Biochemist: The target is pyrin domain-containing protein 1 from Crotalinae: MSVSVRDYIGKVLRDLTDDEFRRFKANLRDYQVGPGYENIPRGQLQNADALTVSDLLISYYCEDYAMEVASAVLMASNCMPQAQMLLGR

The starting minibinder is: SDDDEELEERVMDIFLRILEKSSKVVQAFLFRIYFEIKKKGVYGPSGIEEVLEEELTDDELTKFFGKKASSDKVEEAKEEVREAFREFIELLSQ

Structure prediction before any mutation:
């Protein structure tokens, strides 16, 4: 795959409607991340667009865990087509 | 193969049913276990039970939930997770 994980997550999140994206960010803020990780602060998410959220996911969680977190939060946000894009191989 | 894809879809469908019934507190751990199952590529009841035996230990549950919850809430979350995966195996075995 020639597309970076950051660009791929950003593309998937851009596919969300405004309401879906707002719901995604709220659920990401409250997501119980694993030991050794911290949640992304509300202030950083509040006005972030899809690509910025992807950058934050990678910065906080690295590529592998960011994929897991993004997929899980998409599923929790009722964004199944987009969750399947990240899960689907 | 088509059989592998069908089994993976069935596992995901059952997982989503369990997730809808689960409290928000346990959802992240349920997702973690689901991703471990996908990573290991096991989709039969026996293979999944082996993953659960390794991942649902009291130590792993305490490590995950003890970060942000009181002692009483940690024990409630642990019991909810165990019940969720017990139901998961029951549904998968039908």
């Amino acid at each position: 795959m020639s597309v970076s994980v950051r660009d791929y997550i950003g593309k998937v999140l851009r596919d969300l409607t405004d309401d879906e994206f707002r719901r995604f960010k709220a659920n990401l803020r409250d997501y119980q991340v694993g030991p050794g990780y911290e949640n992304i602060p509300r202030g950083q998410l509040q006005n972030a667009d899809a690509l910025t959220v992807s950058d934050l996911l990678i910065s906080y969680y690295c590529e592998d865990y960011a994929m897991e977190v993004a997929s899980a939060v998409l599923m929790a946000s009722n964004c199944m087509p987009q969750a399947q894009m990240l899960l689907g191989r | 193969s088509d059989d592998d894809e069908e089994l993976e879809e069935r596992v995901m469908d059952i997982f989503l049913r369990i997730l809808e019934k689960s409290s928000k507190v346990v959802q992240a751990f349920l997702f973690r276990i689901y991703f471990e199952i996908k990573k290991k590529g096991v989709y039969g009841p026996s293979g999944i039970e082996e993953v659960l035996e390794e991942e649902l230990t009291d130590d792993e549950l305490t490590k995950f939930f003890g970060k942000k919850a009181s002692s009483d809430k940690v024990e409630e979350a642990k019991e909810e997770v165990r019940e969720a995966f017990r139901e998961f195996i029951e549904l998968l075995s039908q």

Structural biologist: All structures and outcomes here are computed, and none is measured.

Biochemist: What does the first trial, E49R, do?

Structural biologist: It is predicted to be harmless, but no better, so the start remains the incumbent. Neither glutamate nor arginine at this position in binder helix 3 holds a steady target contact.

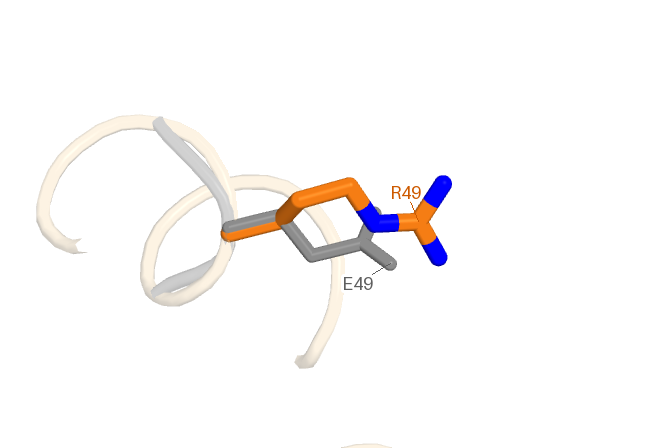
E49R with the old binder overlaid on the new pose, old side chain gray and new orange; target residues, blue in close-ups, are too distant to appear. In every panel, a dashed line is a polar contact in that particular model; the description keeps to bonds found in a majority of the models.

Biochemist: And L19A/K67Y?

Structural biologist: Predicted affinity rises sharply, and both edits are kept. Neither old residue had a steady contact. Now Ala19 in helix 1 meets target Met75, while Tyr67 in helix 4 rests against target Pro35 and hydrogen-bonds to the Val33 backbone. Binder Lys24 also reaches target Ala76. A smaller residue 19 may let the helix settle closer, but either edit could be responsible.

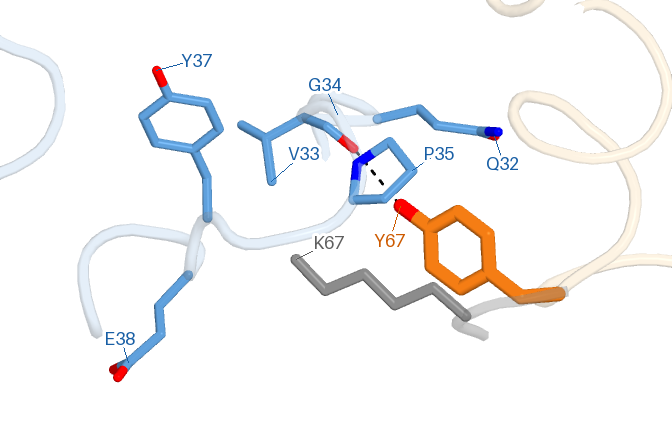
K67Y beside target Gln32, Val33 and Pro35.

Biochemist: What about F65L, in helix 4?

Structural biologist: It is expected to hurt and is dropped. Both side chains only graze target Gln32, so the contacts don't explain the loss.

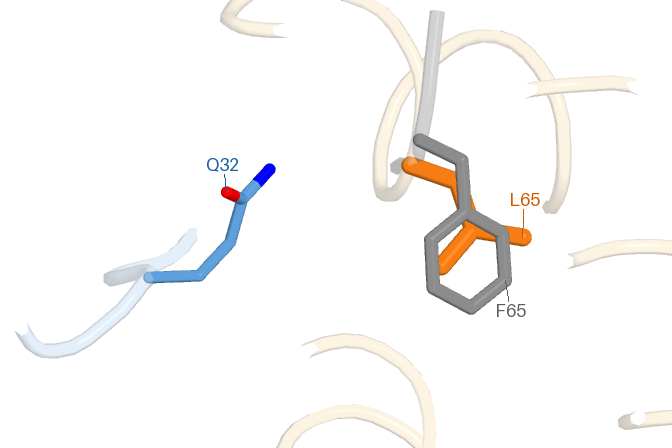
F65L near target Gln32.

Biochemist: How does A19L/E20L fare?

Structural biologist: It is inferior by the score to the incumbent. Both leucines touch target Met75, which Glu20 only brushed, but binder Leu16 loses Met75 and Met80, and Lys24 loses Ala76. The added bulk may displace neighboring contacts.

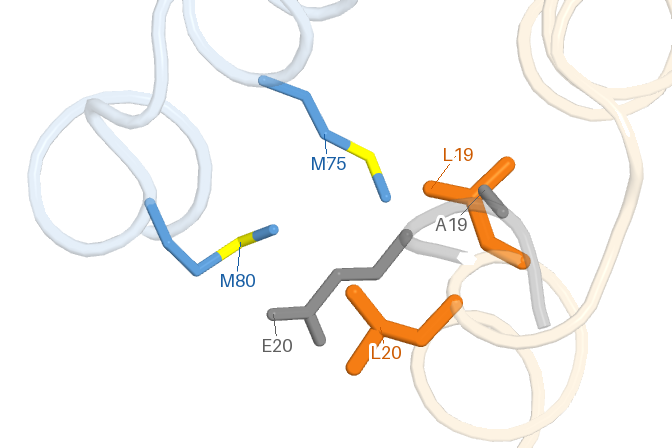
A19L/E20L with target Met75 and Met80.

Biochemist: And F35K, in helix 2?

Structural biologist: Predicted affinity falls steeply. Binder Phe35 lies against target Met67, Glu68, Ser71 and Leu87; with lysine, the binder has no reliable placement. Even with a glutamate nearby, a charge probably cannot replace that nonpolar packing.

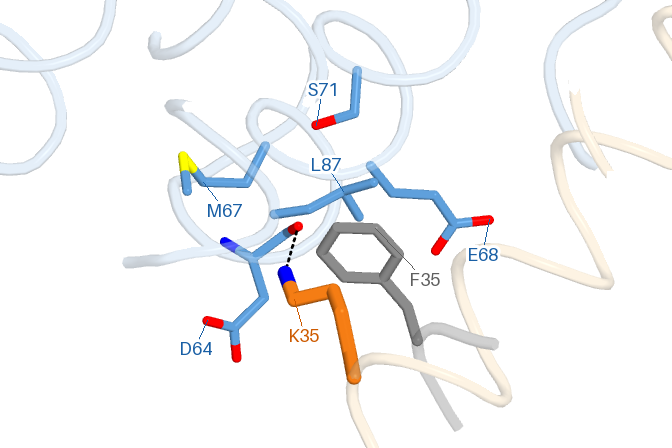
F35K with target Met67, Glu68, Ser71 and Leu87.

Biochemist: What comes of K24R/Y34Q?

Structural biologist: The pair is computed to be very unfavorable, leaving the binding mode uncertain. In the incumbent's helix 2, Lys24 touches target Ala76 and Tyr34 covers target Leu87. Losing that ring is a plausible cause, though the arginine may contribute.

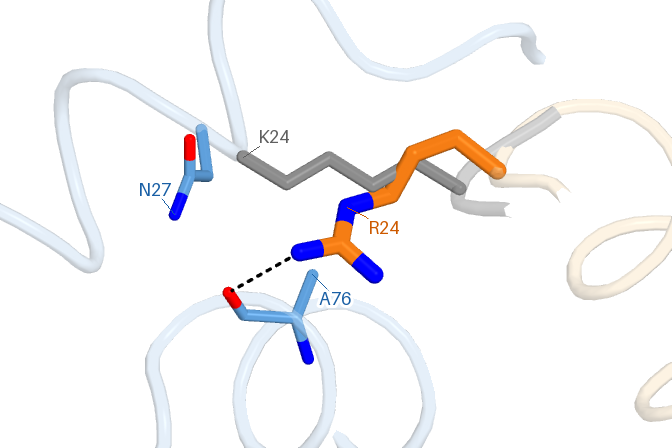
K24R near target Asn27 and Ala76.

Biochemist: And A19R/K63D?

Structural biologist: This is expected to hurt badly, and no dependable complex emerges. Binder Ala19 sits against target Met75, where a long, charged arginine seems hard to accommodate. Lys63 in helix 4 only skims target Pro35, but its charge reversal is not tested separately.

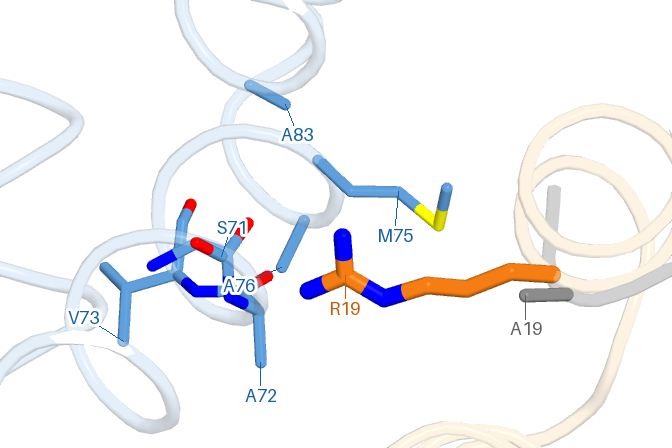
A19R overlaid on the earlier pose, near target Ala72, Met75 and Ala76.

Biochemist: What does M12Y/Q27R give?

Structural biologist: A design far inferior by the score, with unclear docking. Met12 in binder helix 1 contacts target Leu87, and Gln27 in helix 2 contacts target Met75. A rigid ring or a new charge could disturb this nonpolar surface.

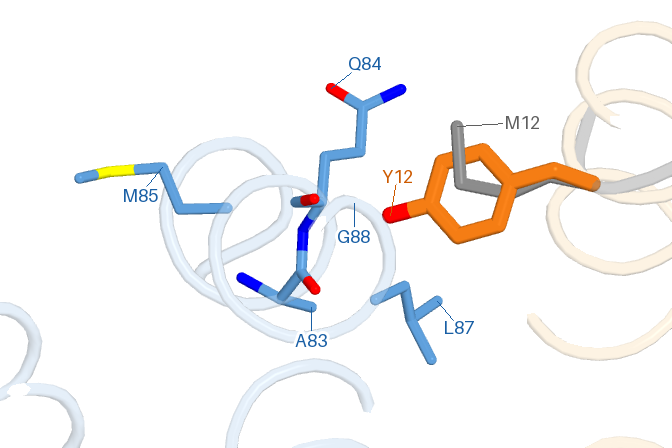
M12Y overlaid on the earlier pose, near target Gln84 and Leu87.

Biochemist: How about L16E?

Structural biologist: It is predicted to be very harmful. Leu16 in binder helix 1 nestles among target Met75, Met80, Gln84 and Leu87. Glutamate leaves no trustworthy pose, probably because burying a carboxylate there costs too much.

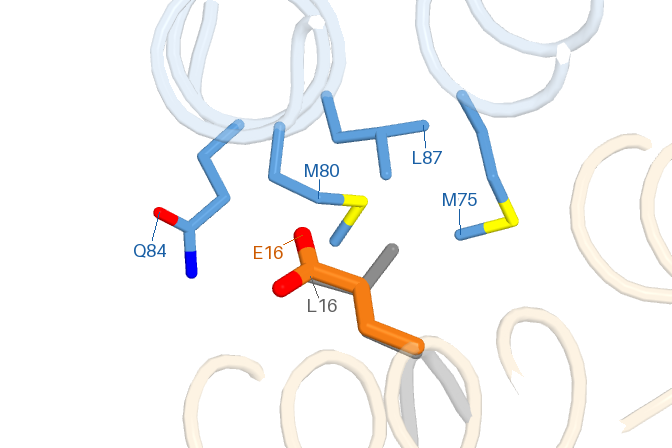
L16E overlaid on the earlier pose, among target Met75, Met80, Gln84 and Leu87.

Biochemist: And L16M?

Structural biologist: Predicted affinity rises, making this the incumbent. Met16 keeps target Met75, Gln84 and Leu87 and trades Met80 for Ala83. Binder Glu20 picks up Met80, Phe15 reaches Leu87, and Lys38 hydrogen-bonds to the target's Arg89 backbone. A flexible, unbranched nonpolar chain seems to fit better.

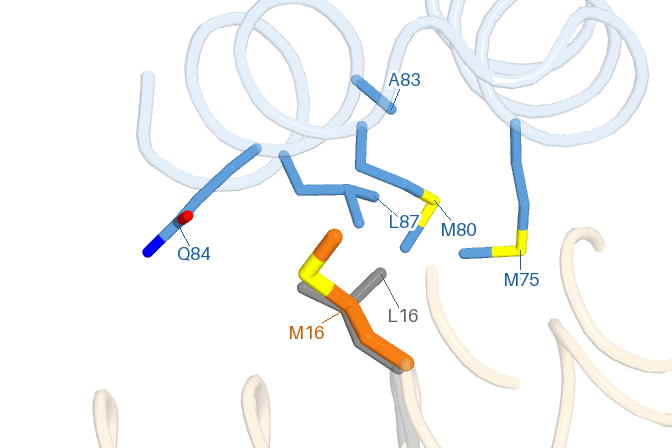
L16M with target Met75, Met80, Ala83, Gln84 and Leu87.

Biochemist: What happens with F35L/K68Q?

Structural biologist: It is computed to be strongly unfavorable, and the binder's position becomes doubtful. Binder Lys68 in helix 4 had only glancing contact with target Gln32 and Asn39. Shrinking the well-packed Phe35 may leave a gap in this design, but the edits are not separated.

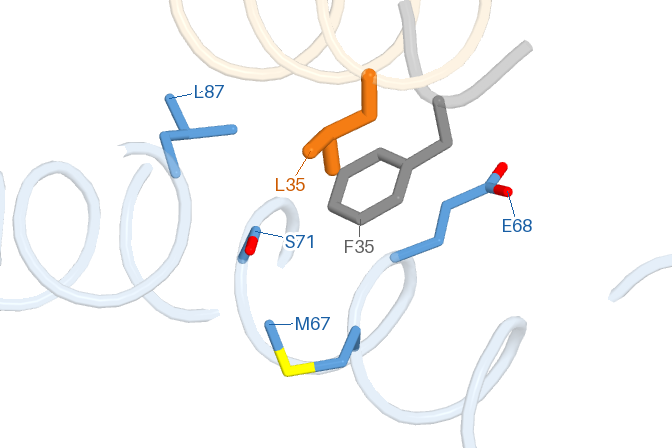
F35L with target Met67, Glu68, Ser71 and Leu87.

Biochemist: And F31V/K68Q?

Structural biologist: This pair is expected to help, and both edits join the incumbent. In helix 2, Val31 keeps the phenylalanine's contacts with target Ser71, Ala72 and Met75, exchanging Leu87 for Glu68. Binder Arg32 swaps its backbone hydrogen bond to Glu68 for a salt bridge, while binder Gln68 remains peripheral. Valine may let the helix reseat, though its effect is not isolated.

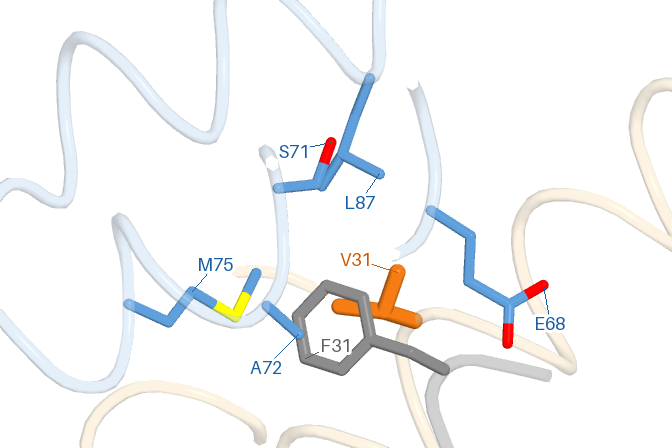
F31V with target Glu68, Ser71, Ala72, Met75 and Leu87.

Biochemist: What about Y34F/F35L?

Structural biologist: Predicted affinity is essentially unchanged, so the incumbent stays. Phe34 still covers target Leu87, suggesting the hydroxyl is dispensable, and Leu35 retains target Met67, Glu68 and Leu87. Leu35 alongside binder Gln68 fared poorly before, so its tolerance may depend on Val31 or Phe34.

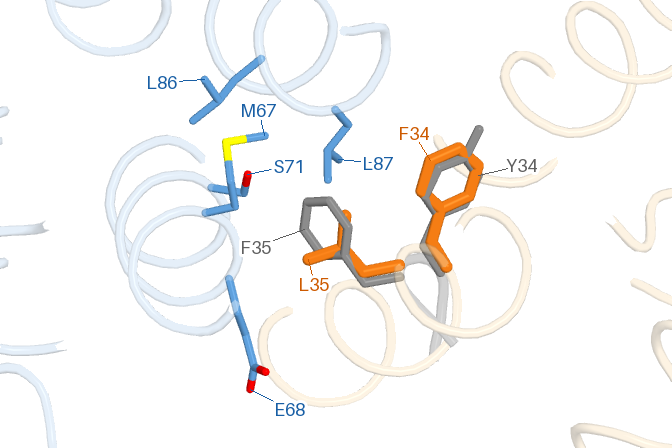
Y34F/F35L with target Met67, Glu68 and Leu87.

Biochemist: And V31E?

Structural biologist: Predicted affinity falls a long way, with no credible docking. Binder Val31 faces target Glu68, Ser71, Ala72 and Met75, so glutamate would probably be partly buried beside a like charge.

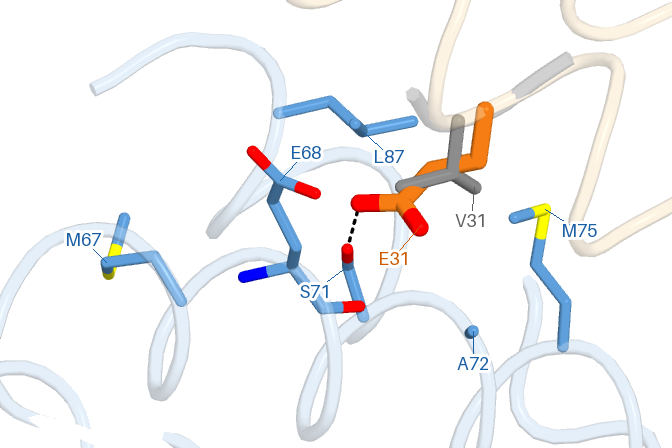
V31E with target Glu68, Ser71, Ala72 and Met75.

Biochemist: How does M16F/Y67F compare?

Structural biologist: It is predicted to be harmful and is discarded. Phe16 adds target Ala83 and Leu87 to the methionine's contacts, and Phe67 keeps target Pro35 while its backbone hydrogen-bonds to Gln32. However, binder Arg32 loses its salt bridge, which may outweigh the broader packing.

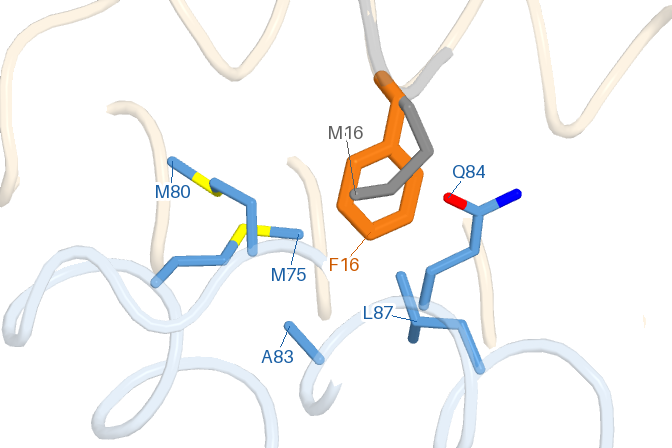
M16F with target Met75, Met80, Ala83, Gln84 and Leu87.

Biochemist: And M12I/Q27F?

Structural biologist: It is about level by the score and is not adopted. Ile12 keeps target Gln84 but loses Leu87, while Phe27 extends beyond target Met75 to Ala76 and Met80. New hydrogen bonds form elsewhere, but binder Arg32 lets go of target Glu68, so gains and losses may cancel.

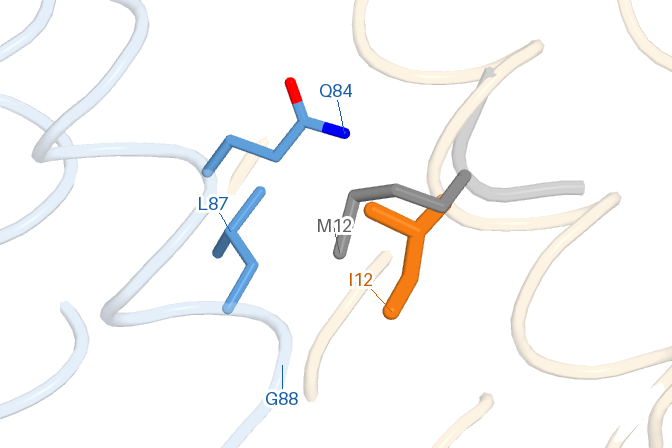
M12I near target Gln84, Leu87 and Gly88.

Biochemist: Which design is best overall?

Structural biologist: The one carrying L16M/L19A/F31V/K67Y/K68Q, far superior by the score to the start: SDDDEELEERVMDIFMRIAEKSSKVVQAFLVRIYFEIKKKGVYGPSGIEEVLEEELTDDELTKFFGYQASSDKVEEAKEEVREAFREFIELLSQ

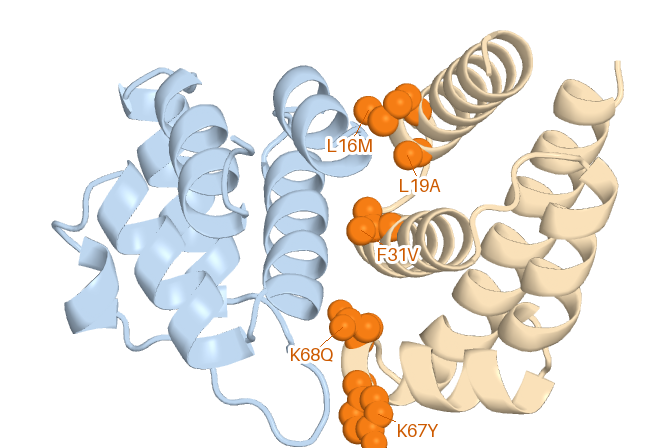
The final complex, target pale blue and binder pale orange, with side chains that differ from the start as orange spheres.

Biochemist: What does this target want from a binder?

Structural biologist: The predictions favor nonpolar cover from binder helices 1 and 2 over target Met67, Ala72, Met75, Met80 and Leu87. That means methionine at binder position 16, a small residue at 19, valine at 31, an aromatic ring at 34, and phenylalanine at 35, where leucine is tolerated only in some contexts. Met12 and Phe15 complete the patch. Around it, the best design has Arg32 pairing with target Glu68, Lys38 bonding to the backbone of target Leu87 and Arg89, and Tyr67 on target Pro35.

The predictions disfavor charge at binder positions 16, 31 and 35, and probably bulk at 19. Preferences drawn from paired edits are less certain, and extra contacts need not improve predicted binding when existing ones are lost.